Student: What surface of the target does this binder cover?

Tutor: Mostly helices and adjoining loops, mixing hydrophobic and charged side chains, on a winged helix-turn-helix transcriptional regulator from Gemmatimonas sp. All structures and binding effects here are computed, not measured.

Student: The target sequence is: MSKPAAVCPGAAPCSVETETVRDILGSIADKWTLLVLDELDERTLRFTALQRALGGISQKMLTQTLREMERNGFVERTVYPTVPPRVEYTLTPMGRDLGKAICGVWGWTSDNYARVVDARRAFDTKAAVPEAVAR

The starting 64-residue minibinder, our first working design, is: SAERDERRKGLFRFLIFMLLTKMGGISPDTIFRKAQKMSADQLKDALLKIAHGDPSWKAYFEDD

Structure prediction before any mutation:
Amino acid sequence: MSKPAAVCPGAAPCSVETETVRDILGSIADKWTLLVLDELDERTLRFTALQRALGGISQKMLTQTLREMERNGFVERTVYPTVPPRVEYTLTPMGRDLGKAICGVWGWTSDNYARVVDARRAFDTKAAVPEAVAR
Amino acid sequence: SAERDERRKGLFRFLIFMLLTKMGGISPDTIFRKAQKMSADQLKDALLKIAHGDPSWKAYFEDD
């Protein structure tokens, strides 16, 4: 018996919270997730309307995106018992808050990028002067 | 509304910056400057073209 299971005993390196945080951050980087967030901003849409608004995204890709967004609680899927059934998608409050948070990150970046550039230049100028020369 | 328009611009600028800097070939400064001047509809059009692999998005980011 040469090896234990793949996950370290007594440690929780992949706690539910850590894995969930990684998954949420991955969703933020997903272009289709963010484009769907925009389309559903203050709107309720059906699948085909979303598909058209996204420049004809494939059915497979949109299905996967919406399923993941529903699983994460960003989107609510509602089935109305009409004939045929009508299915609609809308943002949850949490999904709207995610959109706002992303806008806030960009706002901070836009407000501060010049300061960051200046700080980097100052640091790089100091790093270019060897301490031995400065004696 | 003006509030919704600002939300759209922020979201689209974030996405464009992340996607194009990952692809390379355009300086981050150029991406930032150009995206700041684009309307929400222009940003969305560029994004959809990027997402679909349509190279005509490059026209939005050309320096004259």

In binder helix 1, Arg8 lies against target Asp38 and forms a salt bridge with it. Would Arg8 to Asn strengthen the grip?

Tutor: No, the predicted grip is much weaker, and no reliable bound arrangement emerges. Short, neutral Asn probably cannot replace the charge pairing.

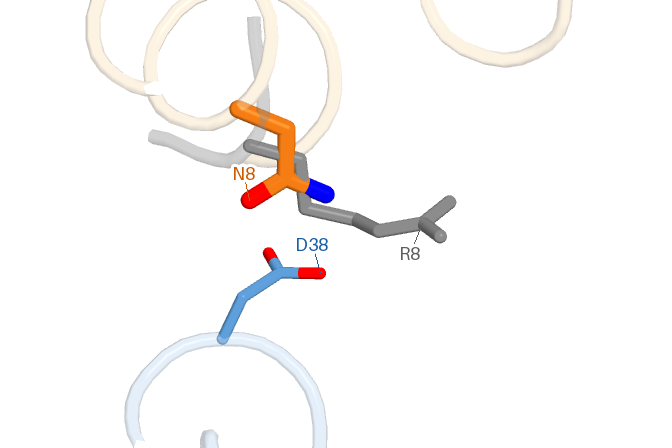
Arg8 to Asn near target Asp38, with the old side chain gray, the new one orange and target residues blue. The close-ups each come from a single predicted structure, whose polar contacts are dashed; the text follows the consensus of the predictions, so the two can differ.

Student: Binder Phe17 touches target Trp106, Leu19 touches target Lys31, and Leu48 touches target Leu35 and Leu54. Does combining Phe17 to Asn, Leu19 to Ile and Leu48 to Pro cost us anything?

Tutor: Yes, much of the predicted binding, leaving no dependable placement. Proline may disrupt helix 3, though no mutation is isolated.

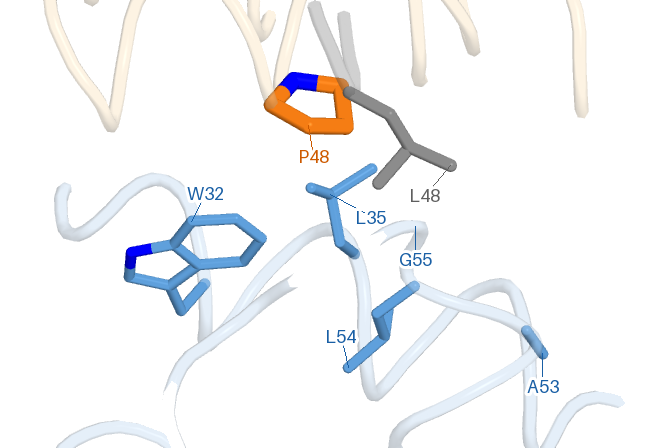
Leu48 to Pro near target Trp32, Leu35 and Leu54.

Student: Back at the bridge to target Asp38, does Arg8 to Lys reduce affinity?

Tutor: Yes, predicted affinity decreases. Lys keeps the bridge but loses the packing, suggesting that arginine's shape matters alongside its charge.

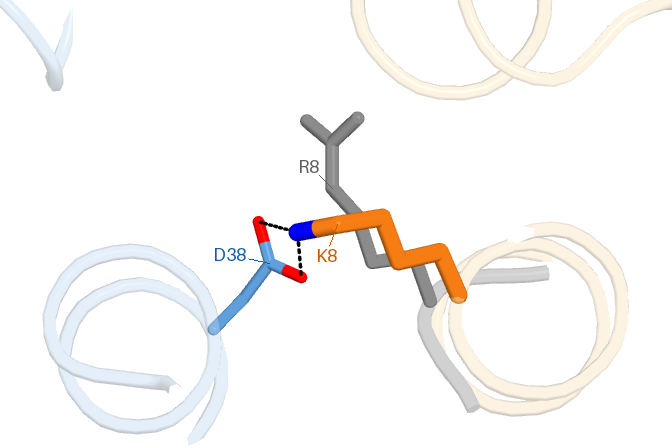
Arg8 to Lys beside target Asp38.

Student: Binder Arg13 touches target Trp106, while Phe32, in helix 2, touches target Trp106, Ser110 and Tyr113. Is a mutant with Arg8 to Val, Arg13 to Lys and Phe32 to Leu a weaker or stronger partner?

Tutor: Much weaker, by prediction. Val8 hardly reaches target Asp38, Leu32 loses target Ser110, and Lys13 keeps its contact. The missing salt bridge is a plausible contributor.

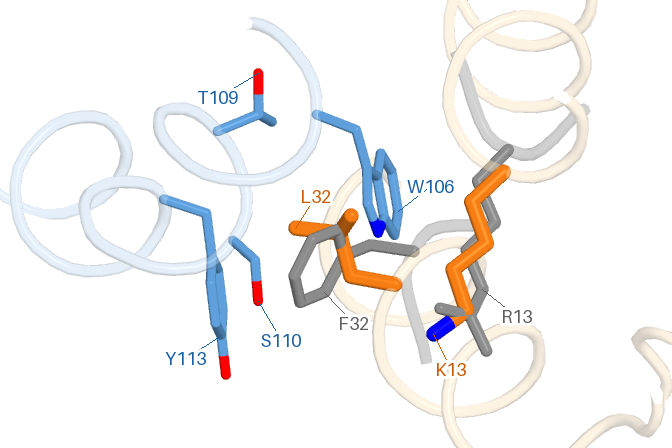
Phe32 to Leu and Arg13 to Lys near target Trp106, Ser110 and Tyr113.

Student: Ala51, in binder helix 3, rests against target Lys31 and Trp32. Any penalty from Ala51 to Phe?

Tutor: Yes, a predicted penalty. The ring also reaches target Leu35, but binder Leu15, Leu19 and Leu47 lose contacts, perhaps through crowding.

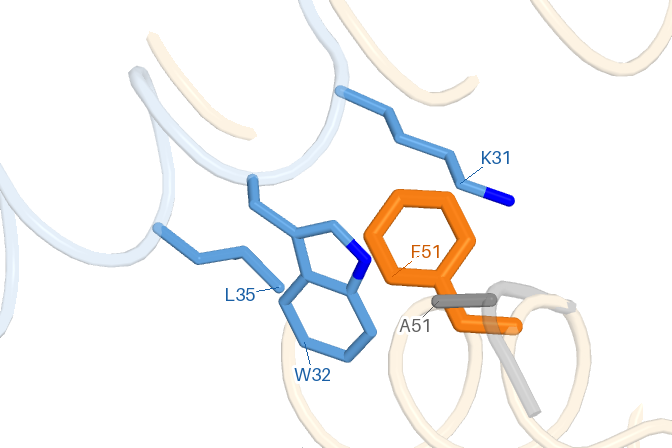
Ala51 to Phe near target Lys31, Trp32 and Leu35.

Student: Does Phe17 to Val, where helix 1 meets target Trp106, make the binder stickier?

Tutor: Yes, it is predicted to be stickier, so Val17 joins the working design. It still touches Trp106, as binder Gln36 now does more closely, and binder Phe14 gains target Val105. The smaller side chain may let its neighbours settle.

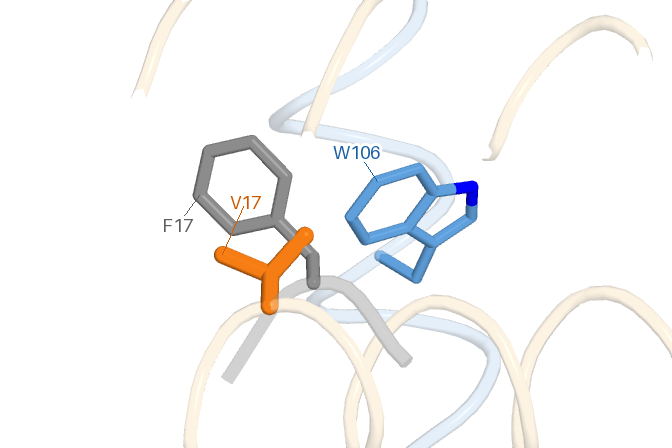
Phe17 to Val beside target Trp106.

Student: Gly10, in the same helix, only grazes target Cys103 and Trp106. Would Gly10 to Ala strengthen the grip?

Tutor: Yes, modelled binding strengthens, and Ala10 is carried forward. It nestles against both residues, probably filling a small gap while steadying the helix.

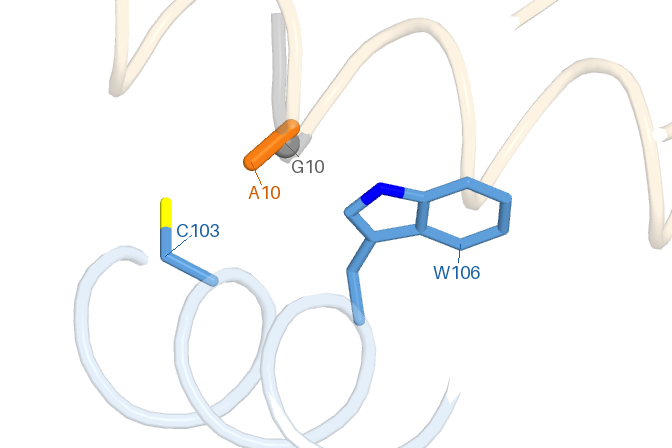
Gly10 to Ala near target Cys103 and Trp106.

Student: Binder Arg13 leans on target Trp106. Does Arg13 to Gln cost us anything?

Tutor: Yes, predicted binding drops. Gln adds a hydrogen bond to Trp106, but binder Ala10 loses that ring and binder Leu47 loses target Leu35. Those losses may outweigh the gains.

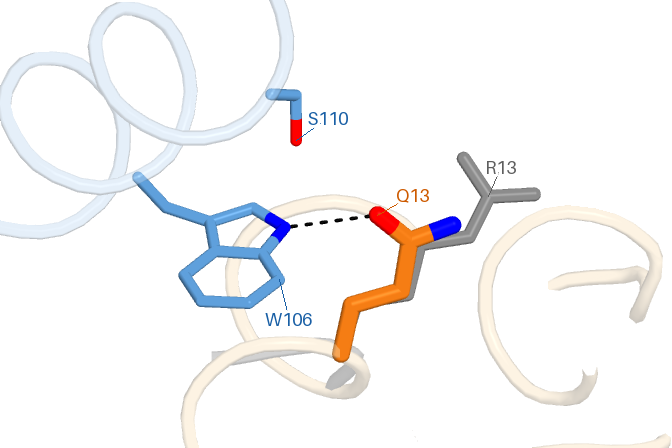
Arg13 to Gln near target Trp106 and Ser110.

Student: Binder Phe14 sits among target Ile28, Leu34, Ile102, Val105 and Trp106. Does Phe14 to Ala reduce affinity?

Tutor: Yes, computed affinity falls sharply. Of those contacts only Trp106 remains, probably leaving a hydrophobic pocket empty.

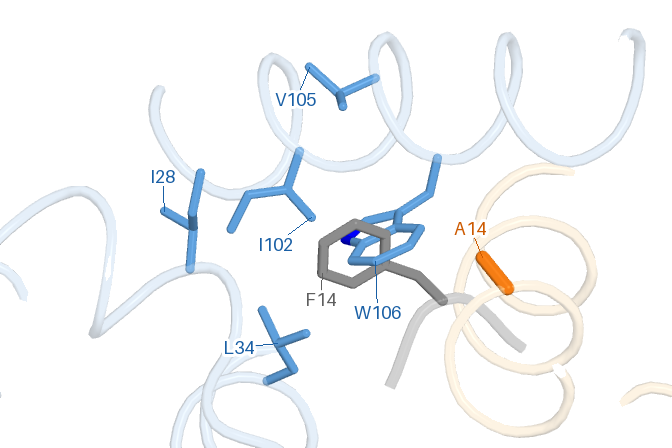
Phe14 to Ala among target Ile28, Leu34, Ile102, Val105 and Trp106.

Student: In helix 1, Glu6 has no lasting target contact, Arg13 meets target Trp106, and Leu15 touches target Lys31 and Leu34. Do Glu6 to Lys, Arg13 to Lys and Leu15 to Gln together make a weaker or stronger partner?

Tutor: Neither, by prediction, so the working design stays. Lys6 makes no steady contact, Lys13 keeps Trp106, and Gln15 keeps Leu34 while hydrogen bonding to the backbone of target Asp30. The mutations may be tolerated or may offset each other.

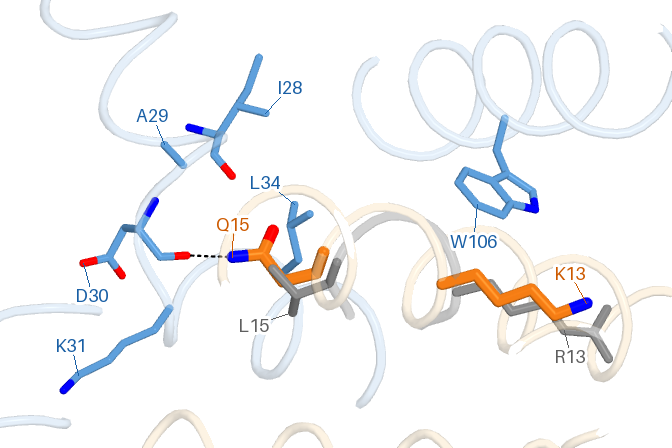
Leu15 to Gln and Arg13 to Lys near target Asp30, Lys31, Leu34 and Trp106.

Student: Binder Leu48 currently rests on target Leu54. Any penalty from Leu48 to Trp?

Tutor: Yes, a large predicted one. Trp instead touches target Gly55 and hydrogen bonds to its backbone, while binder His52 loses its own bond there and its contact with target Trp32. The bulky ring likely displaces its neighbour.

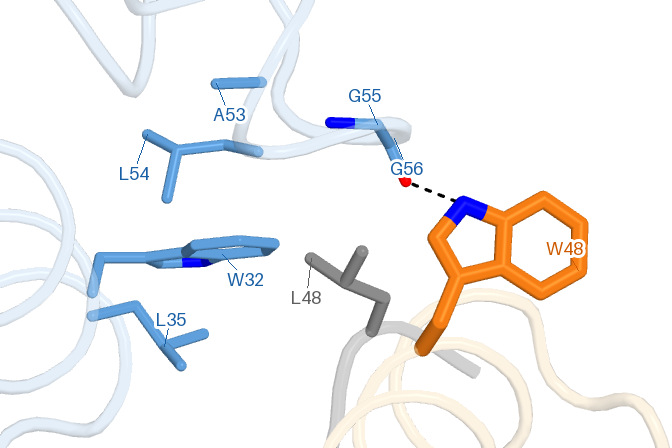
Leu48 to Trp near target Trp32, Leu54 and Gly55.

Student: Binder Arg13 still meets target Trp106, and Leu15 target Lys31 and Leu34, while Thr30 in helix 2 has no steady partner. Do Arg13 to Gln, Leu15 to Ala and Thr30 to Lys make the binder stickier?

Tutor: Yes, stickier by prediction, and all three enter the working design. Gln13 hydrogen bonds to Trp106, Ala15 only brushes Leu34, and Lys30 has no steady partner either. Binder Asp29, Phe32 and Leu48 gain target Tyr113, Ser110 and Leu35, respectively. Since Gln13 alone is unfavorable, its companions apparently matter, but the contacts don't show how.

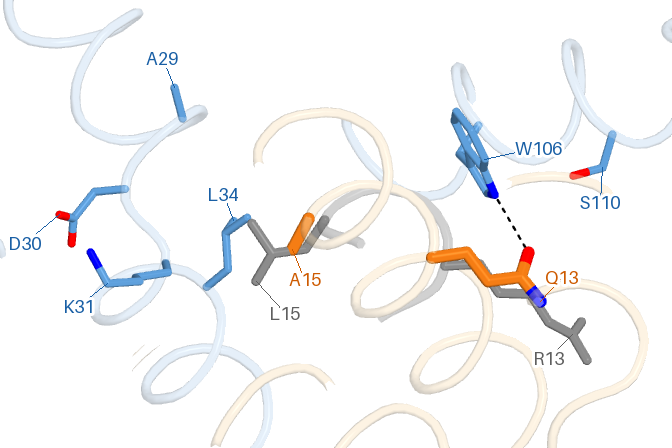
Leu15 to Ala and Arg13 to Gln near target Lys31, Leu34 and Trp106.

Student: Lys58, in binder helix 4, makes no lasting target contact. Does Lys58 to Glu reduce affinity?

Tutor: No, predicted affinity is about steady, and Lys58 stays. Glu is also away from the target, which probably explains the tolerance.

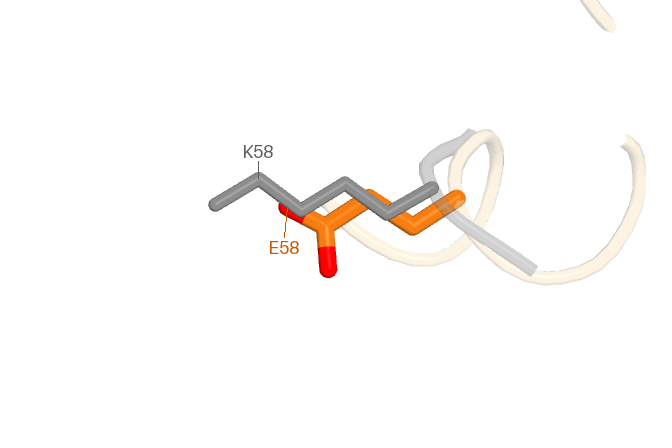
Lys58 to Glu, with no target residue close enough to draw.

Student: Binder Gln13 now touches and hydrogen bonds to target Trp106. Does Gln13 to Val make a weaker or stronger partner?

Tutor: Far weaker, as modelled. Val touches the ring without that bond, and binder Gln36 loses its hydrogen bond to target Ser110. This position seems to suit longer side chains with polar ends.

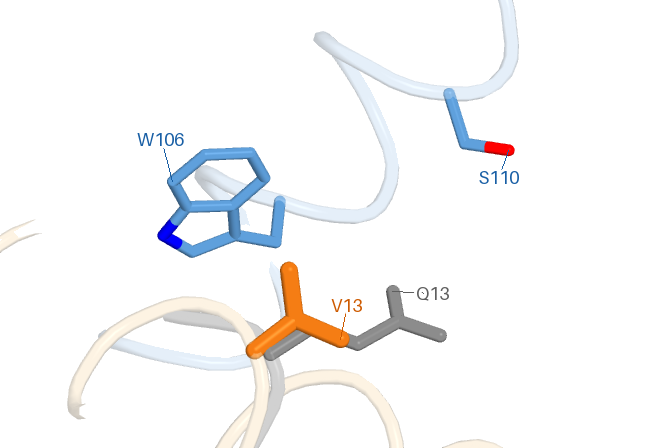
Gln13 to Val near target Trp106 and Ser110.

Student: Binder Arg7 forms salt bridges with target Asp41 and Glu42, Arg8 pairs with target Asp38, and Phe14 fills the hydrophobic pocket. Any penalty from Arg7 to Tyr, Arg8 to Lys and Phe14 to Ile?

Tutor: Yes, a heavy predicted penalty. Tyr7 trades the bridges for contact with target Gly99 and Cys103, Lys8 keeps only its bridge, and Ile14 misses target Ile28 and Leu34. Each could contribute.

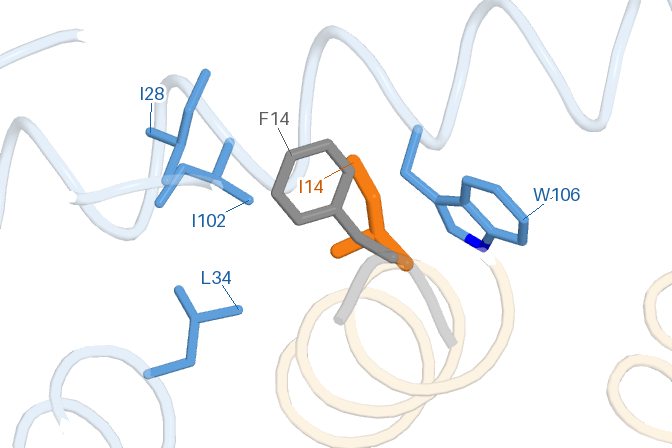
Phe14 to Ile among target Ile28, Leu34, Ile102 and Trp106.

Student: Binder Ala10 sits against target Cys103. Does Ala10 to Gly make the binder stickier?

Tutor: No, it is predicted to be less sticky. Gly scarcely reaches Cys103, and binder Asp29 loses its packing against target Tyr113, again suggesting that alanine's methyl group helps.

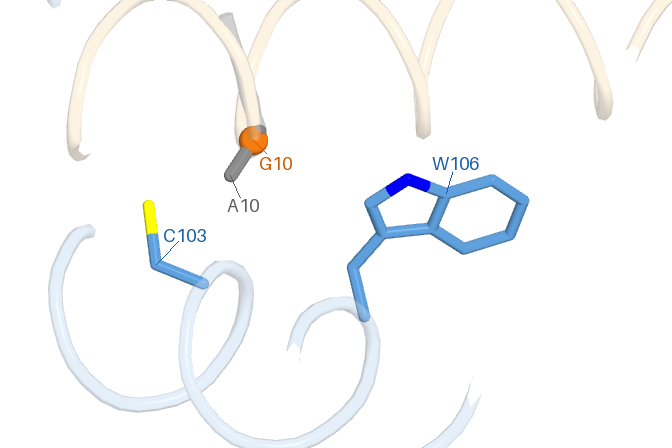
Ala10 to Gly near target Cys103 and Trp106.

Student: Which design comes out best overall?

Tutor: The one carrying Gly10 to Ala, Arg13 to Gln, Leu15 to Ala, Phe17 to Val and Thr30 to Lys. It has a confidently modelled interface and is predicted to bind far better than the start: SAERDERRKALFQFAIVMLLTKMGGISPDKIFRKAQKMSADQLKDALLKIAHGDPSWKAYFEDD

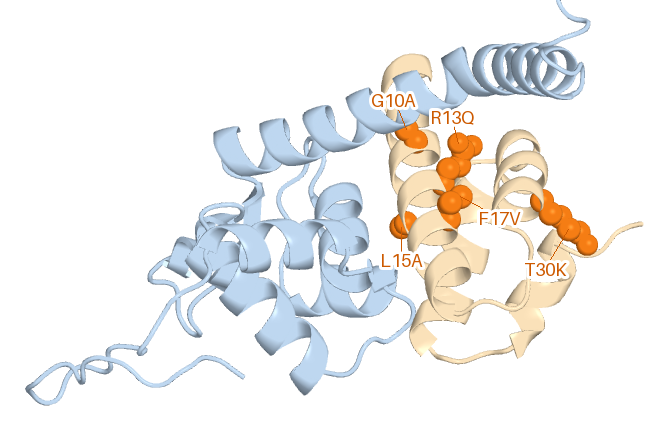
The whole final complex, with the target pale blue, the binder pale orange and side chains that differ from the start as orange spheres.

Student: So what does this target want from a binder?

Tutor: The predictions favor a helix 1 with Arg8 against target Asp38 and a large hydrophobic ring, Phe14, in the pocket. Binder Arg7 probably helps by pairing with target Asp41 and Glu42, though no mutant isolates it. Around target Cys103 and Trp106, they favor Ala over Gly at binder position 10, a long polar side chain at 13, and Val over Phe at 17. In helix 3, they favor keeping Leu48 and Ala51. They argue against removing the charge at 8, shrinking the ring at 14, or forcing large aromatics into 48 and 51, where new contacts come at the neighbours' expense.